Mutating a nanobody against a DUF465 protein

The target is a DUF465 domain-containing protein from Roseobacteraceae.

Target sequence: MNSRLTTRATSLDARANALASRKQRLDAEIDAEMIRPAPCHLQLGKLKRSKLRLKDEIAEIEGVLSTVQRARLERRAS

Starting nanobody, numbered sequentially along the chain: QVQLQESGGGLVQPGGSLRLSCAASGDDFRKYVMGWYRQAPGHQRELVAVKGNYGVAAYTESVKGRFTISRDNARKMVYLQMNSLKPEDTAVYYCNAEDAGVRDPSGPAEKYWGQGTQVTVSS

The two are predicted to dock like this:
Amino acid sequence: MNSRLTTRATSLDARANALASRKQRLDAEIDAEMIRPAPCHLQLGKLKRSKLRLKDEIAEIEGVLSTVQRARLERRAS
Amino acid sequence: QVQLQESGGGLVQPGGSLRLSCAASGDDFRKYVMGWYRQAPGHQRELVAVKGNYGVAAYTESVKGRFTISRDNARKMVYLQMNSLKPEDTAVYYCNAEDAGVRDPSGPAEKYWGQGTQVTVSS
């Protein structure tokens, strides 16, 4: 998505939903590792770092969508 | 608080290119969604392009494939590369910073604007 980006809200919404599903799977993997008799700290670290990256990207998508929608509302109000 | 100053506008022929620059000064550049808006005579100001700190970007349909927004967080710079310019791209272009933390699009947002730079596309 780096050379041609669409302004259709559904494509950014779809990307955010896909990332949320991946984050949900990472949460399940973290929970499963934590309940093992001897959890692997290296694996937990990798999973938690991946989850943080997804969280940050989801938040940015939501912020960009909010900016776009605010610009549309301000045009209609003026 | 952030201050914004645009540069790089001018007169160009149809089909030509321009690169706009926006220098930011002030606090915490990374927290803002940076953007370019434009206003033509007799028209309302419209969003052209925005880009967040992690690279998520959006463009208005009329500029897709022709304009590219980029940002350099270390230098606190935002750029708009405008290619294949058309007369309908003639406008004052404004750099904008908006606080990315506001999620409700109907709510108020902390926004900062530059003074604008004129782009004129004429044969």

All structures and effects described here are computational predictions, assessed at the binding interface rather than measured.

The first mutant carries Y54F and D104E, and will likely bind no differently from the starting design. In CDR2, Phe54 lies against the target's Asp56 and Glu60 as tyrosine does, so the hydroxyl looks dispensable. In CDR3, Glu104 keeps a backbone hydrogen bond to the target's Arg70, though neighbouring contacts loosen.

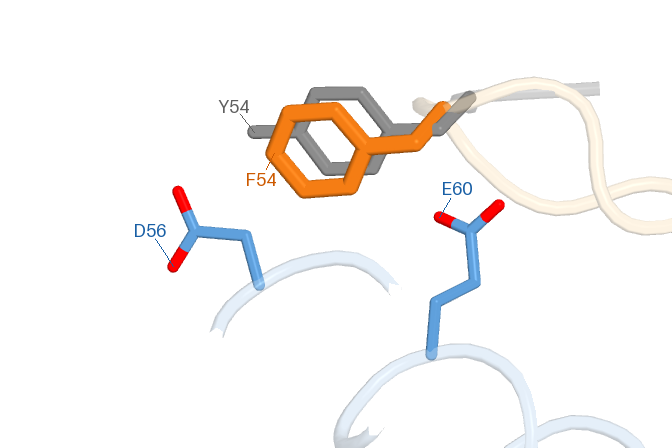
Y54F beside target Asp56 and Glu60, with the old side chain gray, the new one orange and target residues blue. Here and below, any dashes link polar atoms that lie close in one sampled model; the text goes by what most predictions agree on, which may be fewer bonds.

Predicted binding by the Y59F mutant resembles that of the current lead, still the starting design. Tyr59, in CDR2, has no consistent contact here, and phenylalanine only grazes the target's Arg8.

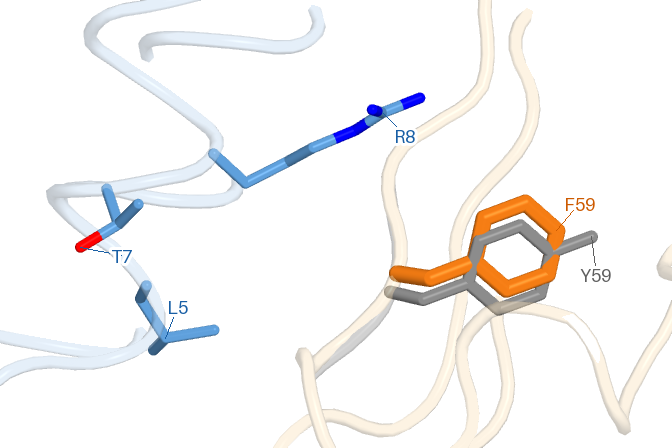
Y59F with target Leu5, Thr7 and Arg8.

What Y54R produces is tighter predicted binding. Arginine keeps the tyrosine's contacts with the target's Asp56 and Glu60 and adds a salt bridge to Asp56, while the binder's Val102 gains a backbone hydrogen bond to target Arg70. A positive charge plausibly suits this acidic stretch of helix. This mutant becomes the current lead.

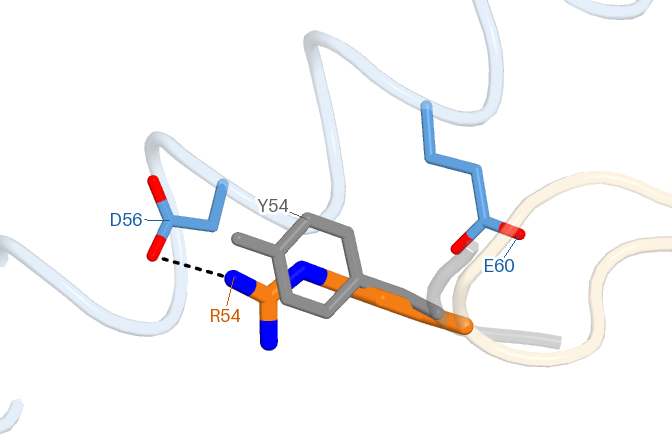
Y54R with target Asp56 and Glu60.

With V102M, computed binding stays put. This CDR3 residue retains its backbone hydrogen bond to the target's Ser66 and loses the one to Arg70. The longer side chain finds no new partner, and valine stays.

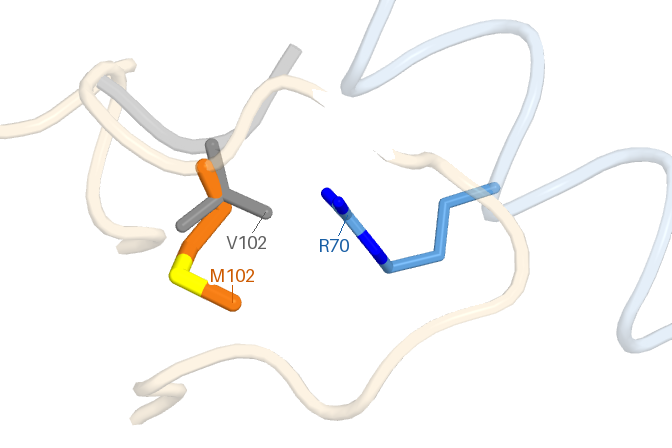
V102M with target Arg70.

Together, R54T and E98Y are expected to weaken the complex greatly, and the binder can no longer be placed reliably. Threonine cannot form Arg54's salt bridge to target Asp56. Tyrosine puts a bulky ring where Glu98, in CDR3, hydrogen-bonds to the target's Thr67 and pairs with Arg70. Either change could be responsible.

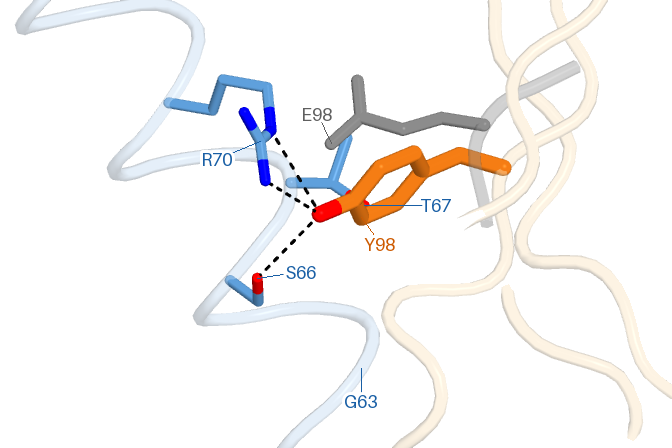
E98Y with target Gly63, Ser66, Thr67 and Arg70.

Given R54K, the binder will likely hold the target about as well as the current lead does. Lysine packs less against the target's Asp56 but preserves the salt bridge and the Glu60 contacts, suggesting that charge matters more than arginine's shape. The lead keeps arginine.

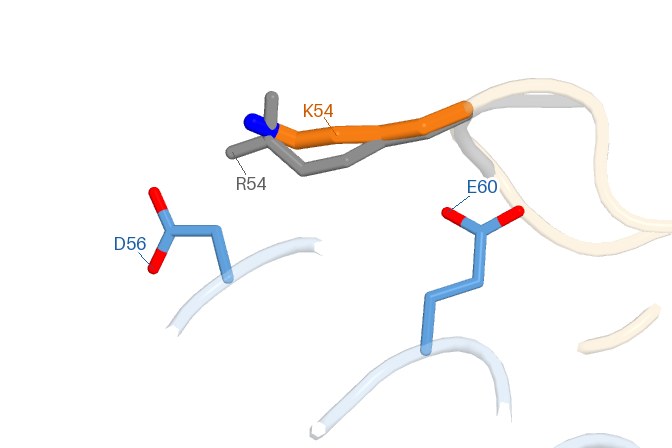
R54K with target Asp56 and Glu60.

Modelled binding by the E98A mutant is on a par with the current lead. Alanine gives up the hydrogen bond to target Thr67 and the salt bridge to Arg70, and merely brushes Thr67. Those interactions evidently contribute less than their appearance suggests, so losing them is unlikely by itself to explain the collapse with R54T and E98Y.

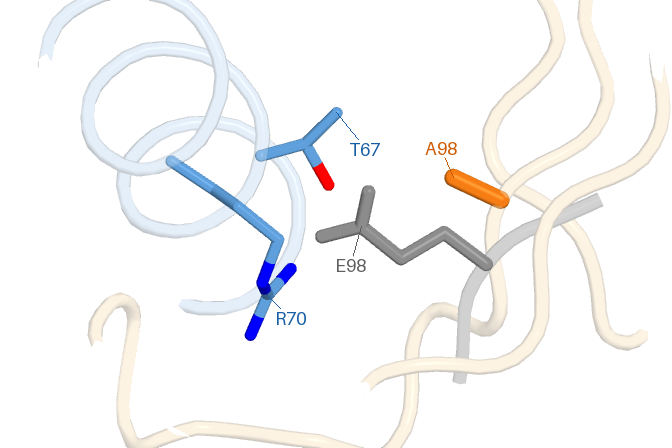
E98A with target Thr67 and Arg70.

Y59Q yields essentially unaltered predicted binding. In this comparison the Tyr59 backbone hydrogen-bonds to the target's Arg8, whereas glutamine just skims that residue. As with phenylalanine, little seems to depend on this intermittent contact.

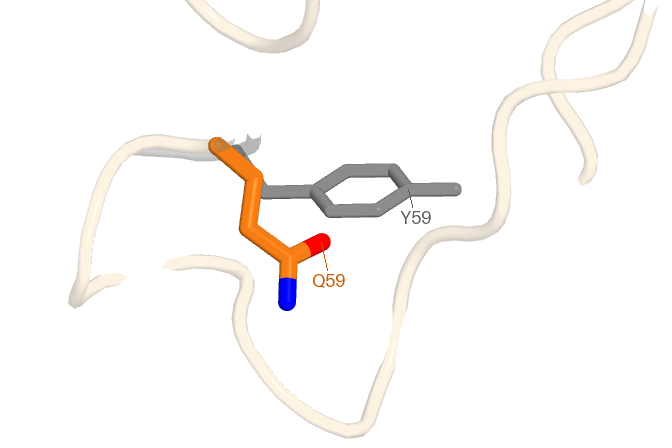
Y59Q, with no target residue close enough to draw.

With R103K and A109P, both in CDR3, computed binding holds level. Lys103 lacks arginine's contacts with the target's Glu62 and Ser66, while Pro109 rests on Arg70 as alanine does. The binder's Val102 and Gly107 also lose backbone hydrogen bonds, which suggests that this loop can shed contacts cheaply.

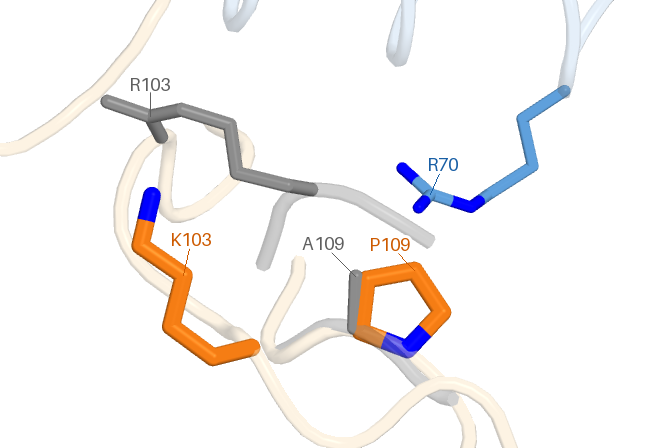
R103K and A109P with target Arg70, the old binder laid onto the new pose.

The pair R54Y and E98N is expected to weaken the complex severely, leaving no dependable binding geometry. Both salt bridges, to the target's Asp56 and Arg70, become impossible. Yet the starting design docks with Tyr54, and alanine is tolerated at 98. Perhaps the two losses compound, or asparagine fits poorly; this mutant cannot distinguish those explanations.

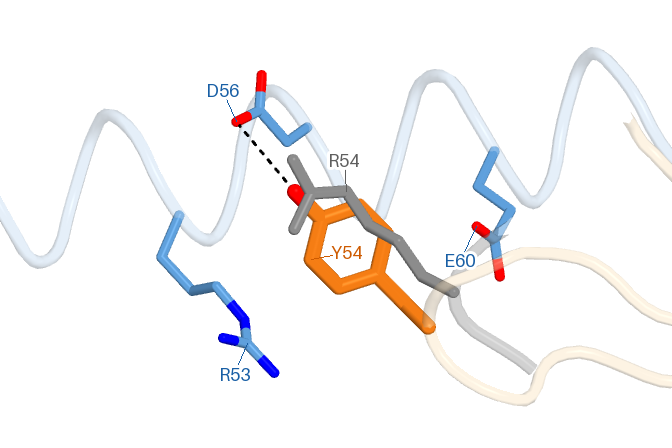
R54Y with target Arg53, Asp56 and Glu60.

If the binder is given D104T, its binding will likely be much the same. Thr104 loses the backbone hydrogen bond to target Arg70, and the binder's Val102 loses its bond to Ser66. The aspartate's charge appears unnecessary.

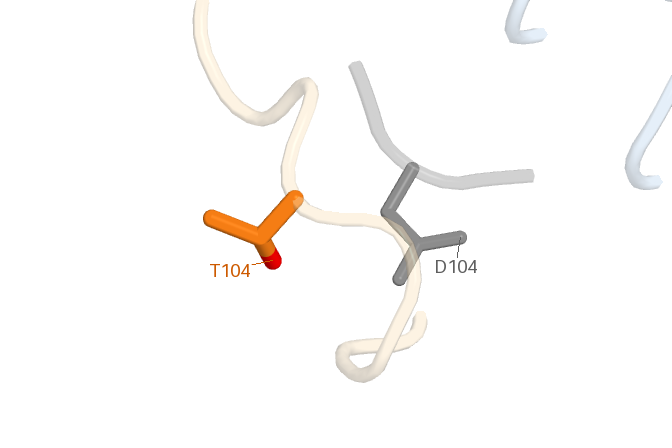
D104T, with no target residue close enough to draw.

Predicted binding by the V102I and S106K mutant matches that of the current lead. Val102's backbone bonds to the target's Ser66 and Arg70 disappear, as does Ser106's faint touch on Leu73, and neither replacement makes a lasting contact. Again the middle of CDR3 looks permissive, and the lead still carries only Y54R.

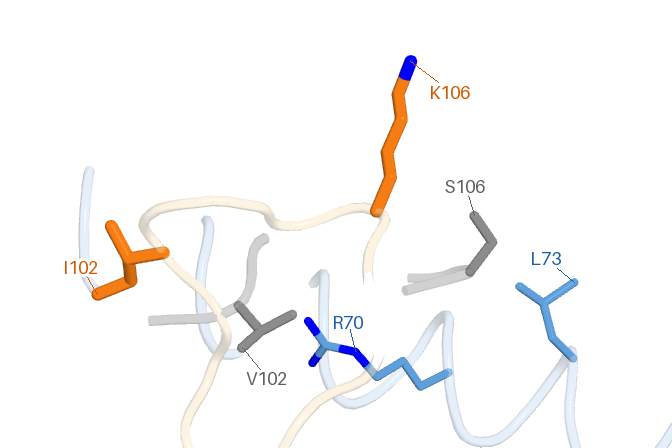
V102I and S106K with target Arg70 and Leu73.

What G55A and V56Y produce is tighter modelled binding. Both CDR2 positions keep their backbone hydrogen bonds to the target's Glu60. Val56 sits against target Leu12, Glu60, Ile61 and Val64; tyrosine gives up Val64 but reaches Arg15 and Glu57, packing against and hydrogen-bonding to both. The binder's Val33 also shifts from target Val64 to Gly63.

A ring with a polar tip suits such a pocket, greasy in part and charged at its rim. Tyrosine is therefore the likelier contributor, although the mutations are not tested separately. Both enter the current lead.

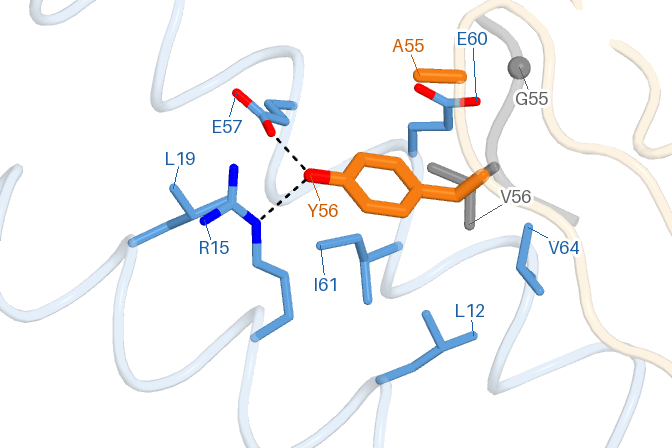
V56Y and G55A with target Leu12, Arg15, Leu19, Glu57, Glu60, Ile61 and Val64.

With A55Q and D104Q, predicted binding goes up. Gln55 retains the backbone bond to target Glu60 and is long enough to lie against Glu57, which alanine does not reach. Gln104 makes a backbone hydrogen bond to target Arg70, which Asp104 scarcely contacts in this lead. Either could help, though earlier variants make that bond without benefit. Both are carried forward.

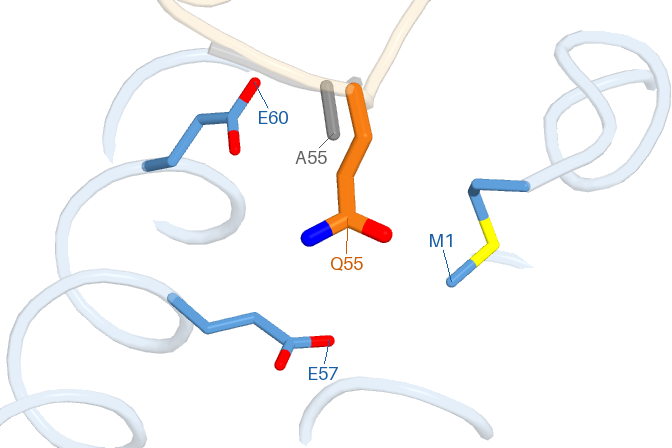
A55Q with target Met1, Glu57 and Glu60.

Combining R54Y and Y56V, which restores the starting residues at both positions, is expected to weaken the complex substantially. The backbone bonds to the target's Glu60 survive. Valine returns to target Val64 but cannot reach Arg15 or Glu57, and position 54 loses its charge. The lost Tyr56 contacts are the more visible explanation, since Arg54 shows no salt bridge in this lead, but both reversals may count.

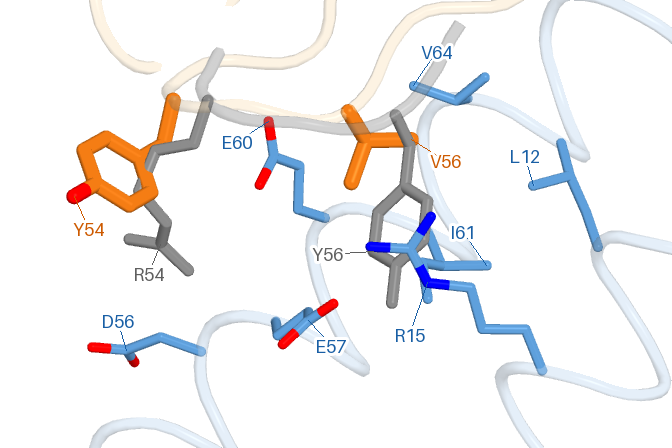
Y56V and R54Y with target Leu12, Arg15, Asp56, Glu57, Glu60, Ile61 and Val64.

Given R54F and Y56S, the binder will likely bind far worse, and no credible placement emerges. Serine has a hydroxyl but lacks the ring that carries it out to the target's Arg15 and Glu57 and covers Ile61. Phenylalanine at 54 is tolerated in the first mutant, which casts suspicion on serine, although the lost positive charge may add to the damage.

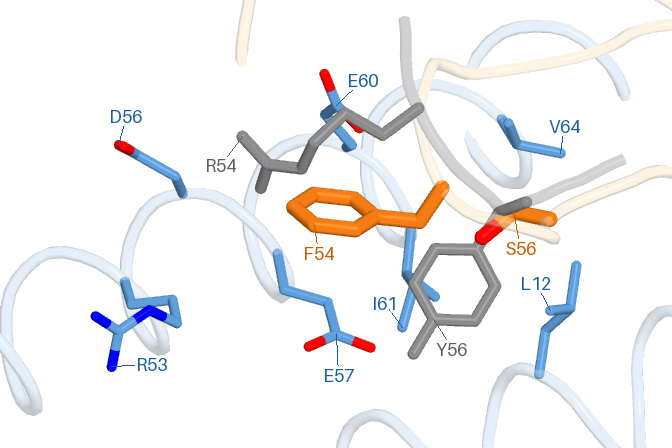
Y56S and R54F with target Leu12, Arg53, Asp56, Glu57, Glu60, Ile61 and Val64.

The best design overall carries Y54R, G55Q, V56Y and D104Q relative to the start. It is predicted to bind far better, with a confidently modelled interface.

Final sequence: QVQLQESGGGLVQPGGSLRLSCAASGDDFRKYVMGWYRQAPGHQRELVAVKGNRQYAAYTESVKGRFTISRDNARKMVYLQMNSLKPEDTAVYYCNAEDAGVRQPSGPAEKYWGQGTQVTVSS

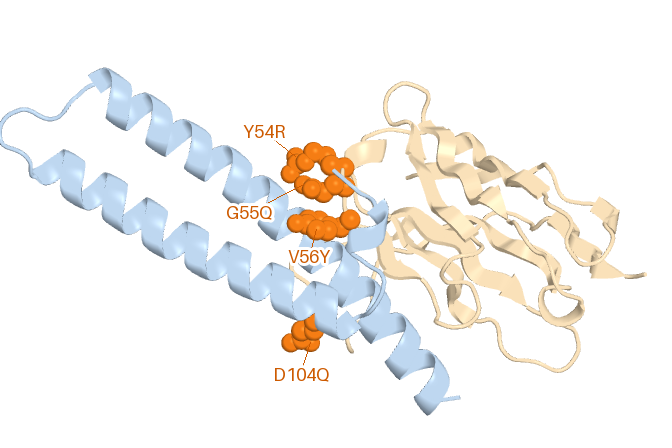
The final complex, with the target pale blue, the binder pale orange and side chains that differ from the start as orange spheres.

The predictions favor a binder anchored through CDR2, with the backbone of residues 53 to 56 hydrogen-bonded to the target's Glu60. Position 54 prefers a positive side chain near the acidic helix, even though its salt bridge to Asp56 does not persist in the final model. Position 56 is best served by tyrosine, packing against target Ile61 and bonding to Arg15 and Glu57. Glutamines at 55 and 104 are favored as a pair.

Further along the target helix, the binder's hydrophobic Val33 and Leu47 cover Gly63, Thr67, Val68 and Ala71, and its Lys111 pairs with Glu74, though these positions are untested. Binder position 59 and the middle of CDR3 tolerate the substitutions tried, mostly without gain. What the predictions warn against is removing the charge at 54 while also shrinking residue 56 or replacing Glu98 with tyrosine or asparagine.